# Fitting a minibinder to a HicB-like antitoxin

The surface this binder covers is part strand, part helix. The strands offer a tryptophan, small polar side chains and backbone groups open to hydrogen bonding. Beside them, a helix presents a hydrophobic patch bordered by glutamates. The target is a HicB-like antitoxin domain-containing protein, and its partner is a 94-residue minibinder.

Target sequence: MRFTAVVTKEGQWYVAKTVEVEIASQGKTIEEALANLKEALELYFEGEPLPEALPEHVIATVEVAI

Starting binder: SVEEQKKIKEIYRQALMIALSIKEEEAPEGELLGMLKFLLNLLILIAGMSEKEKKKRIKEFKNADIETKRRLIRRAKRDIIIPASKEITKPINQ

Backbone model:
């Protein structure tokens, strides 16, 4: 099953947050943050039935004049 | 205050790192109780788990086979990860 992550740099940390569920993790690199996020998601879902399907997502940006 | 918010966020960041560092699947059975006790103490600190709940979970652990012991550890890790995810993504307010 595939999840969508948004990765934000906060100081020396990369914080990876899942779009589909409210689970996050961190690492010193983007790759580490994503690997840790994968492990956190596996723990999150271990005690739950697997979702049958996740909503389809489109990643987009919006430019605003401010 | 902003300094208190940063300190709380760092505590949860460390708690999340600790929870993920515990590798119950690779550990011999004799090490599993120590792992669980450490995680439960962390839950008391960050999530307000009671001493009564800690004792209950340890009793369940001691009566369990090895696979259930590992599952109880993974549950404790999950119990840390959920609130930590909320705190580490929370904006620092003024």
């Amino acid at each position: 099953m595939r999840f969508t992550a948004v990765v934000t740099k906060e100081g020396q940390w990369y914080v990876a947050k899942t779009v589909e569920v409210e689970i996050a993790s961190q690492g010193k690199t983007i790759e580490e943050a994503l690997a840790n996020l994968k492990e956190a998601l596996e723990l999150y879902f271990e005690g739950e039935p697997l979702p049958e399907a996740l909503p389809e997502h489109v990643i987009a940006t919006v430019e605003v004049a401010i | 205050s902003v300094e208190e918010q940063k300190k709380i966020k760092e505590i949860y960041r460390q708690a999340l790192m600790i929870a993920l560092s515990i590798k119950e699947e690779e550990a011999p059975e004799g090490e599993l109780l120590g792992m669980l006790k450490f995680l439960l103490n962390l839950l008391i600190l960050i999530a307000g788990m009671s001493e009564k709940e800690k004792k209950k979970r340890i009793k369940e652990f001691k009566n369990a086979d090895i696979e259930t012991k590992r599952r109880l550890i993974r549950r404790a890790k999950r119990d840390i990860i959920i609130p930590a995810s909320k705190e580490i993504t929370k904006p620092i307010n003024q």

Every structure here is modelled, and every effect on binding comes from a calculation rather than an experiment.

Binder helix 1 lies against target Trp13, Ser25 and Gln26 and reaches across to Asn36 and Glu39. Helix 4 covers the target's Ile23, Ala40, Leu43 and Tyr44. Each step modifies the current lead, the best design so far, beginning with this one.

## Step 1: R78H/I88L

R78H/I88L sends predicted binding sharply down, leaving no reliable pose. Binder Arg78 lies against target Leu43 and Tyr44 and hydrogen-bonds to the Tyr44 backbone, which histidine may be too short to reach. The reshaped side chain at binder position 88 could also contribute.

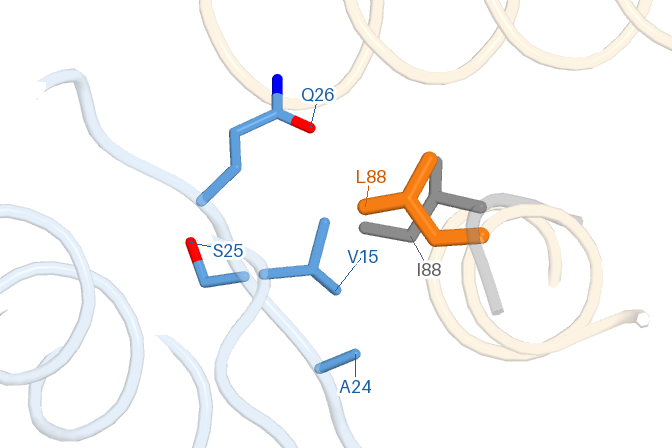
I88L near target Val15, Ala24 and Ser25, with the old side chain gray, the new one orange and target residues blue. In every panel, a dashed line is a polar contact in that particular model; the discussion ignores those that don't recur across predictions.

## Step 2: R13S/L20K

With R13S/L20K installed, the binder is predicted to be far inferior, with no dependable placement. Serine cannot reproduce binder Arg13's salt bridge to target Glu10, and lysine puts a charge where Leu20 rests against target Asn36 and Glu39. Either could be costly.

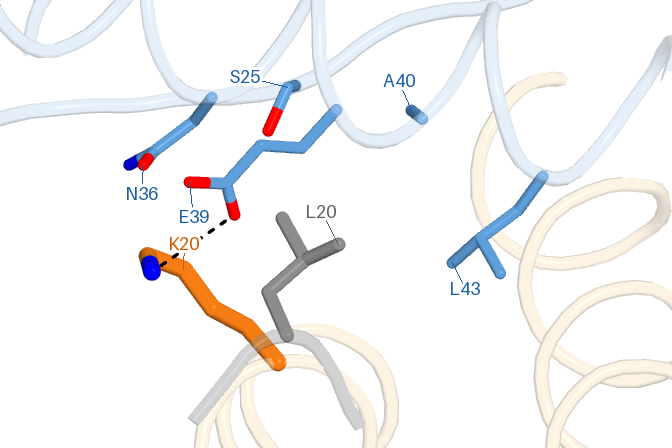
L20K beside target Asn36, Glu39 and Leu43.

## Step 3: M17N/R74N/I82M/T89D

Following M17N/R74N/I82M/T89D, the binder is expected to bind much more weakly. The new contacts are uncertain, but the substitutions remove the charge that pairs with target Glu46 and alter the side chains touching target Trp13, Tyr44 and Lys17.

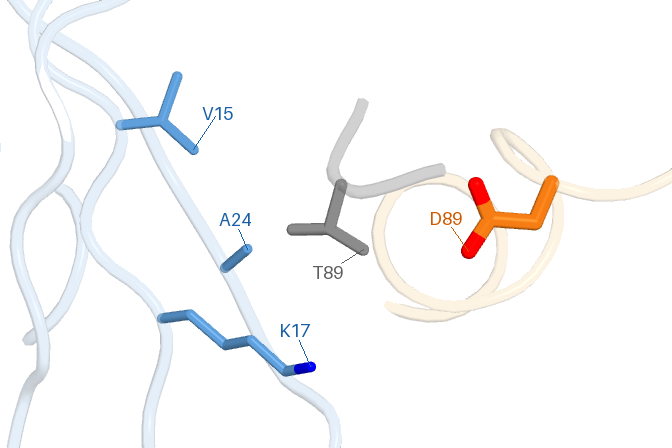
T89D, overlaid on the lead's pose, near target Val15, Lys17 and Ala24.

## Step 4: R13Q/L20S

R13Q/L20S lowers predicted binding. Binder Gln13 keeps a backbone hydrogen bond with target Gln26 but gives up the Glu10 salt bridge and the packing on Trp13. Binder Ser20 only grazes the surface leucine covered.

Elsewhere, binder Leu16 and Ile88 lose contact with target Ser25. New contacts from binder Met17 to target Gln26 and binder Lys77 to target Glu39 apparently do not compensate.

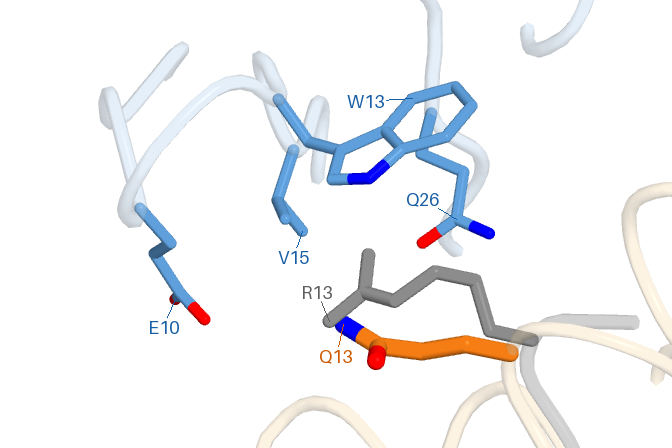
R13Q among target Glu10, Trp13, Val15 and Gln26.

## Step 5: K9V/R75M/R78M

Carrying K9V/R75M/R78M, the design is a much poorer binder in the model and finds no clear pose. Every substitution removes a positive charge, including that of binder Lys9, which pairs with target Glu10. That plausibly suits this acidic surface badly.

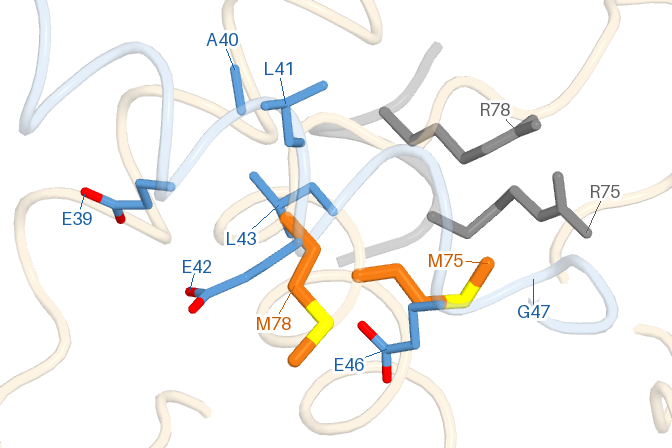
R78M and R75M, overlaid on the lead's pose, near target Glu42, Leu43 and Glu46.

## Step 6: R74E/R75K/K77Q/R78Q

After R74E/R75K/K77Q/R78Q, computed binding is far weaker. In the lead, binder Arg74, Lys77 and Arg78 surround target Leu43, with Arg74 also pairing with target Glu46. Reversing that charge may create repulsion, though there is no trustworthy pose to check.

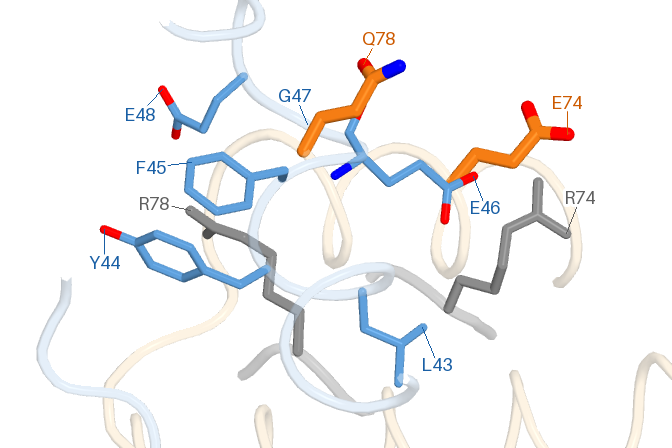
R78Q and R74E, overlaid on the lead's pose, by target Leu43, Tyr44 and Glu46.

## Step 7: K23V/R78E/S85T

K23V/R78E/S85T brings a steep fall in predicted binding and an unresolved interface. Valine cannot keep binder Lys23's salt bridge to target Glu39, and Glu78 brings negative charge toward the target's acidic loop. Threonine might also crowd the spot where binder Ser85 bonds to the target's Ala24 backbone.

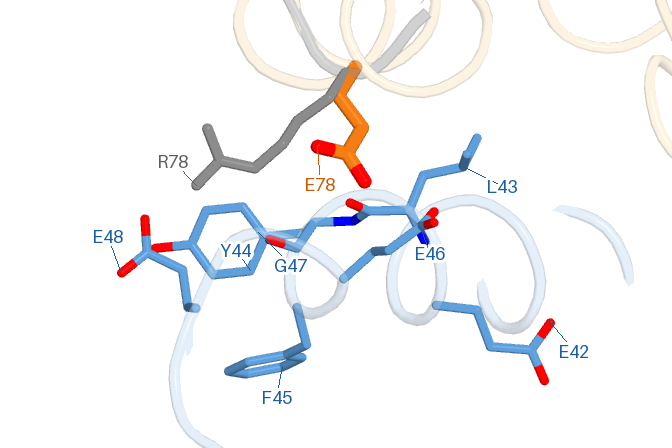
R78E, overlaid on the lead's pose, near target Tyr44, Glu46 and Glu48.

## Step 8: L16W/L20V/R75G/I88T

With L16W/L20V/R75G/I88T in place, the model predicts a far worse binder and cannot place it reliably. Tryptophan may be too bulky where binder Leu16 meets target Ser25, while glycine tends to destabilize helices. The effects cannot be separated here.

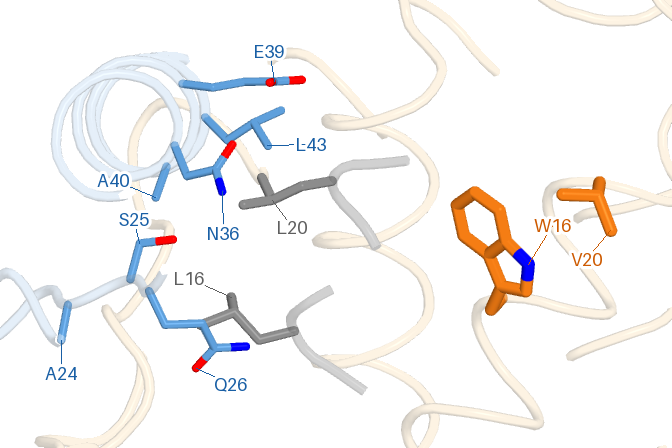
L16W and L20V, overlaid on the lead's pose, facing target Ser25, Asn36 and Glu39.

## Step 9: R74Y/K77F/R78N

Following R74Y/K77F/R78N, the binder is predicted to hold the target much more weakly, in no settled orientation. Aromatic rings could in principle cover target Leu43. However, the original arginines and lysine combine long carbon chains with charged tips, probably a better match for a leucine surrounded by glutamates.

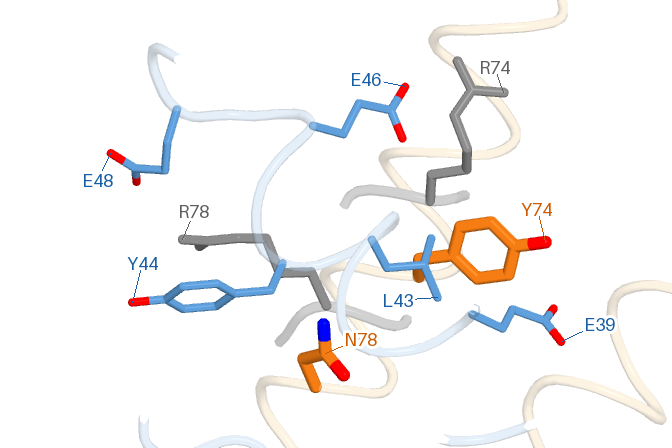
R78N and R74Y, overlaid on the lead's pose, around target Leu43, Tyr44 and Glu46.

## Step 10: K9H/L16S/R78I/S85Y

K9H/L16S/R78I/S85Y cuts modelled binding heavily, and the pose becomes uncertain. Binder Ser85 sits close against target Ile23 and Ala24, where tyrosine may not fit. Isoleucine at binder position 78 also lacks arginine's reach and its hydrogen-bonding tip.

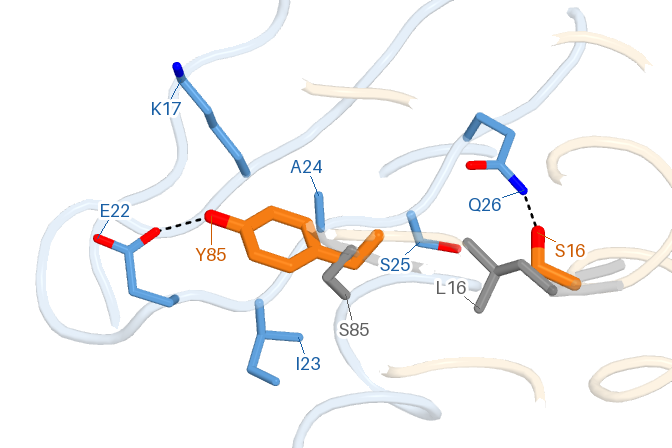
S85Y and L16S along target Ile23, Ala24 and Ser25.

## Step 11: L16V/R74F

With L16V/R74F, the design is expected to be a much weaker binder. No reliable complex emerges, but phenylalanine cannot form binder Arg74's salt bridge to target Glu46, and the shorter valine may fall away from target Ser25.

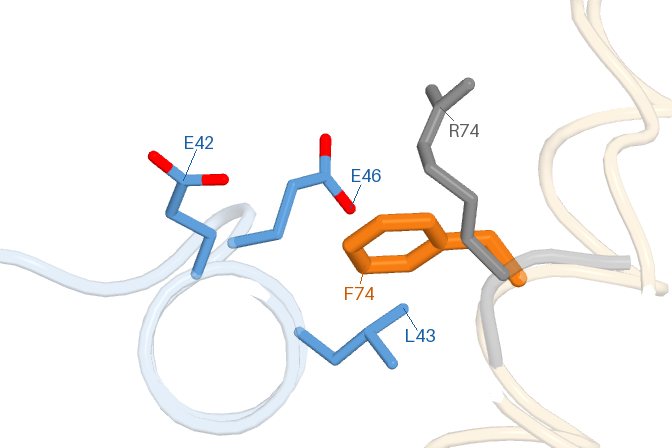
R74F beside target Glu42, Leu43 and Glu46.

## Step 12: K9E/K23R/R74Q/K77M

After K9E/K23R/R74Q/K77M, the design binds far more weakly in the calculation, with no well-defined interface. K23R preserves its charge, but binder position 9 turns negative beside target Glu10, and positions 74 and 77 turn neutral. A poorer charge match is a likely contributor.

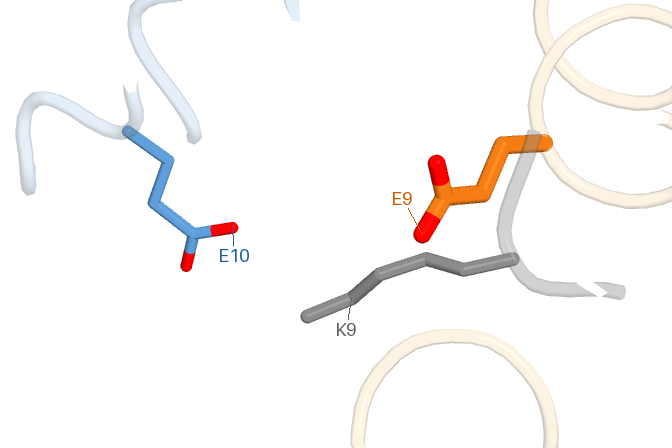
K9E, overlaid on the lead's pose, opposite target Glu10.

## Step 13: K9R/R74S/I81G/K86Y

K9R/R74S/I81G/K86Y drives predicted binding far down and leaves the placement in doubt. Binder Ile81 nestles among target Ile23, Ala40 and Leu43, so glycine would probably leave a hydrophobic gap. R74S also removes the charged partner of target Glu46.

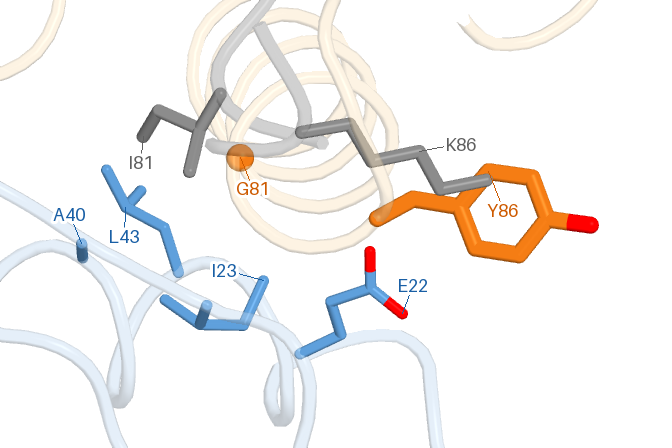
I81G and K86Y, overlaid on the lead's pose, near target Glu22, Ile23, Ala40 and Leu43.

## Step 14: I81F/S85D

With I81F/S85D installed, the binder is predicted to be greatly inferior and lacks a convincing pose. Phenylalanine may overfill the space by target Ile23 and Ala40, while aspartate cannot donate a hydrogen bond as serine's hydroxyl can. The starting design remains the current lead.

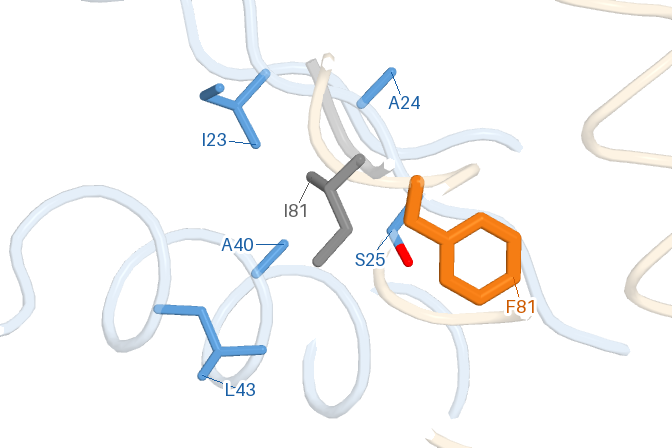
I81F among target Ile23, Ala40 and Leu43.

## Step 15: M17L/L20F/R75A/I82M

Following M17L/L20F/R75A/I82M, expected binding is much weaker. Binder positions 17, 20 and 82 stay hydrophobic, so their shapes may matter against target Trp13, Asn36 and Tyr44. Without a dependable pose, the contacts cannot settle the cause.

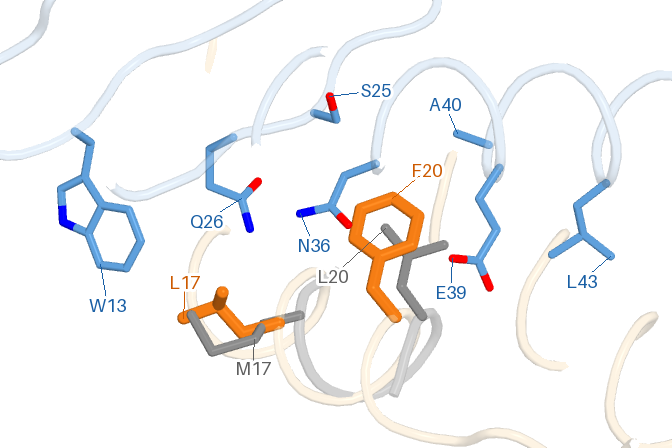
L20F and M17L near target Trp13, Gln26, Asn36 and Glu39.

## Step 16: L16Q/I81V

L16Q/I81V raises predicted binding. Where binder Leu16 simply rested on target Ser25, Gln16 keeps that packing and adds hydrogen bonds to Ser25, Gln26 and the Ala24 backbone. An amide can both donate and accept hydrogen bonds, which seems well suited to this polar stretch of strand.

The smaller binder Val81 retains target Ala40 but lets go of Ile23 and Leu43. Binder Met17 gains contact with target Gln26, and Arg78 bonds to the target's Leu43 backbone, while binder Ile88 leaves target Ala24 and Ser25. Glutamine offers an appealing explanation, but neither substitution is tested alone. Both carry forward in the new lead.

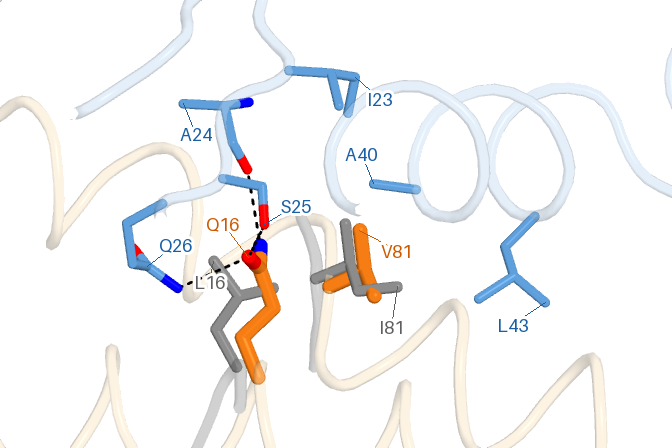
L16Q and I81V with target Ile23, Ala24, Ser25, Gln26 and Ala40.

## Step 17: K9E/E10D/R13W/L20R

With K9E/E10D/R13W/L20R added, the design is predicted to be far inferior to the current lead, and no clear pose survives. Binder Lys9 and Arg13 both lose the positive charge that pairs with target Glu10. Tryptophan and arginine may also be too large for their new sites. The lead from step 16 stays.

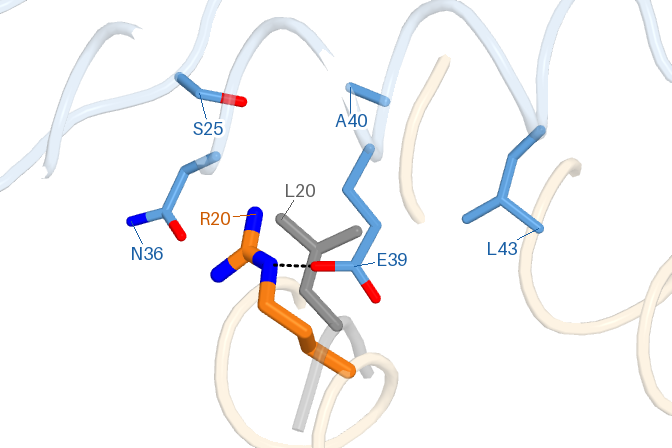
L20R beside target Ser25, Asn36 and Glu39.

## Step 18: I11E/I18E/P83A

Following I11E/I18E/P83A, the binder is predicted to bind more strongly. None of these positions touches the target steadily, before or after, and the only gain is binder Val81 meeting target Ile23, so contacts explain little.

The effect may be indirect. Replacing proline could regularize helix 4, and glutamates could suit helix 1 better than isoleucines if those sites face solvent. All three substitutions join the current lead.

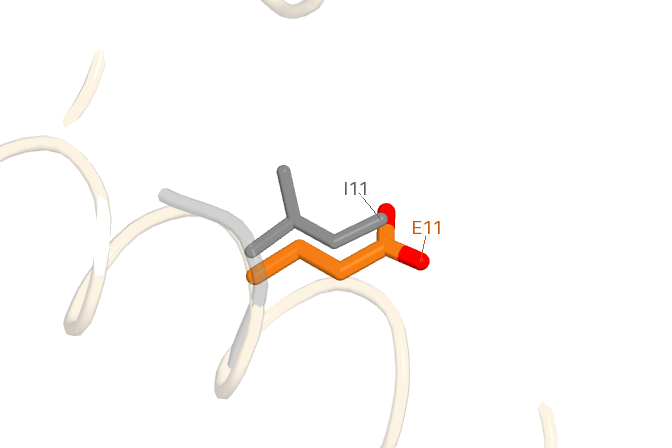
I11E on the binder, with no target residue close enough to be drawn.

## Step 19: R13H/F38Q/M49L/I66L

R13H/F38Q/M49L/I66L moves predicted binding up. Binder His13 gives up the salt bridge to target Glu10, but keeps the packing on Trp13 and Gln26, adds Val15 and hydrogen-bonds to Gln26. A compact polar ring appears to suit this site.

Packing is also gained between binder Gln16 and target Gln26, binder Met17 and target Trp13, and binder Ile88 and target Ala24. The other substitutions make no lasting target contact but could act through the fold, so histidine cannot take sole credit. All four are kept.

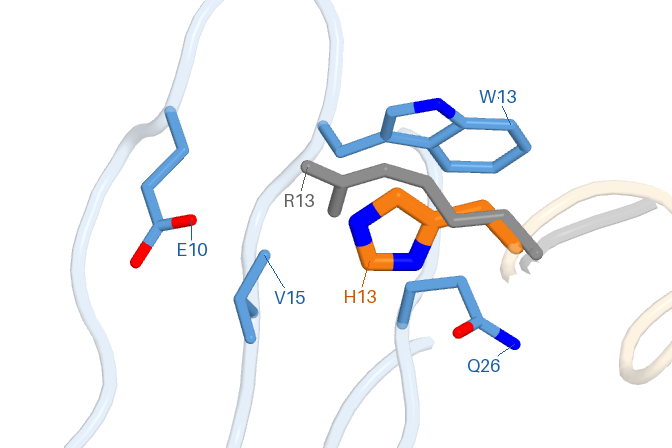
R13H among target Glu10, Trp13, Val15 and Gln26.

## What this target wants from a binder

The best design comes from step 19 and carries I11E/R13H/L16Q/I18E/F38Q/M49L/I66L/I81V/P83A. Its predicted binding is far better than the starting design's, and its interface is modelled with confidence.

Final binder: SVEEQKKIKEEYHQAQMEALSIKEEEAPEGELLGMLKQLLNLLILIAGLSEKEKKKRIKEFKNADLETKRRLIRRAKRDIVIAASKEITKPINQ

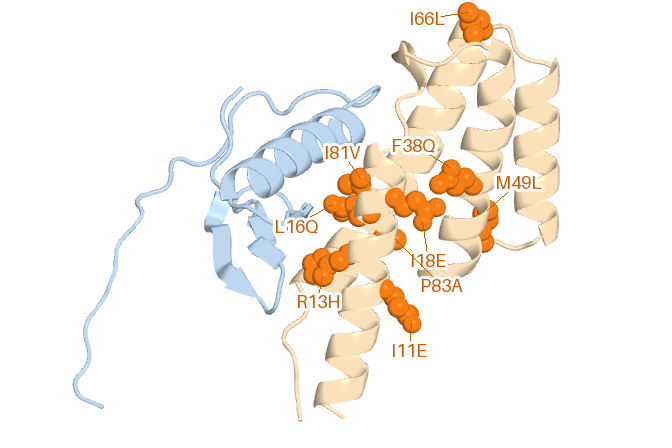
The final complex, with the target pale blue, the binder pale orange and side chains that differ from the start as orange spheres.

Along the target's strands, the predictions favor side chains that both pack and hydrogen-bond. Binder His13 and Gln16 do this around target Trp13, Ser25 and Gln26, supported by packing from binder Met17 and a hydrogen bond from binder Glu10 to target Trp13. The binder's small Ser85 bonds to the target's Ala24 backbone, with Ile88 packing alongside, and binder Thr89 meets target Lys17 and Glu22. A salt bridge to target Glu10 appears dispensable.

Over the target's helix and the adjoining Ile23, the predictions favor moderately sized aliphatic residues: Leu20, Val81 and Ile82 on the binder. Around them, long positive side chains match the acidic rim. Binder Lys23 and Lys77 pair with target Glu39, Arg74 with target Glu46, and Arg78 with target Glu48. Arg78 also bonds to the backbone of target Leu43 and Tyr44.

Every variant that replaces binder Leu20, Arg74 or Arg78 has weaker predicted binding, as do those with glycine or phenylalanine at position 81 or a larger residue at 85. These substitutions always come with others, so each warning is an inference. Taken together, the predictions favor keeping positive charge opposite the acidic rim, offering hydrogen bonds to the strands, and avoiding both gaps and bulky rings in the hydrophobic center.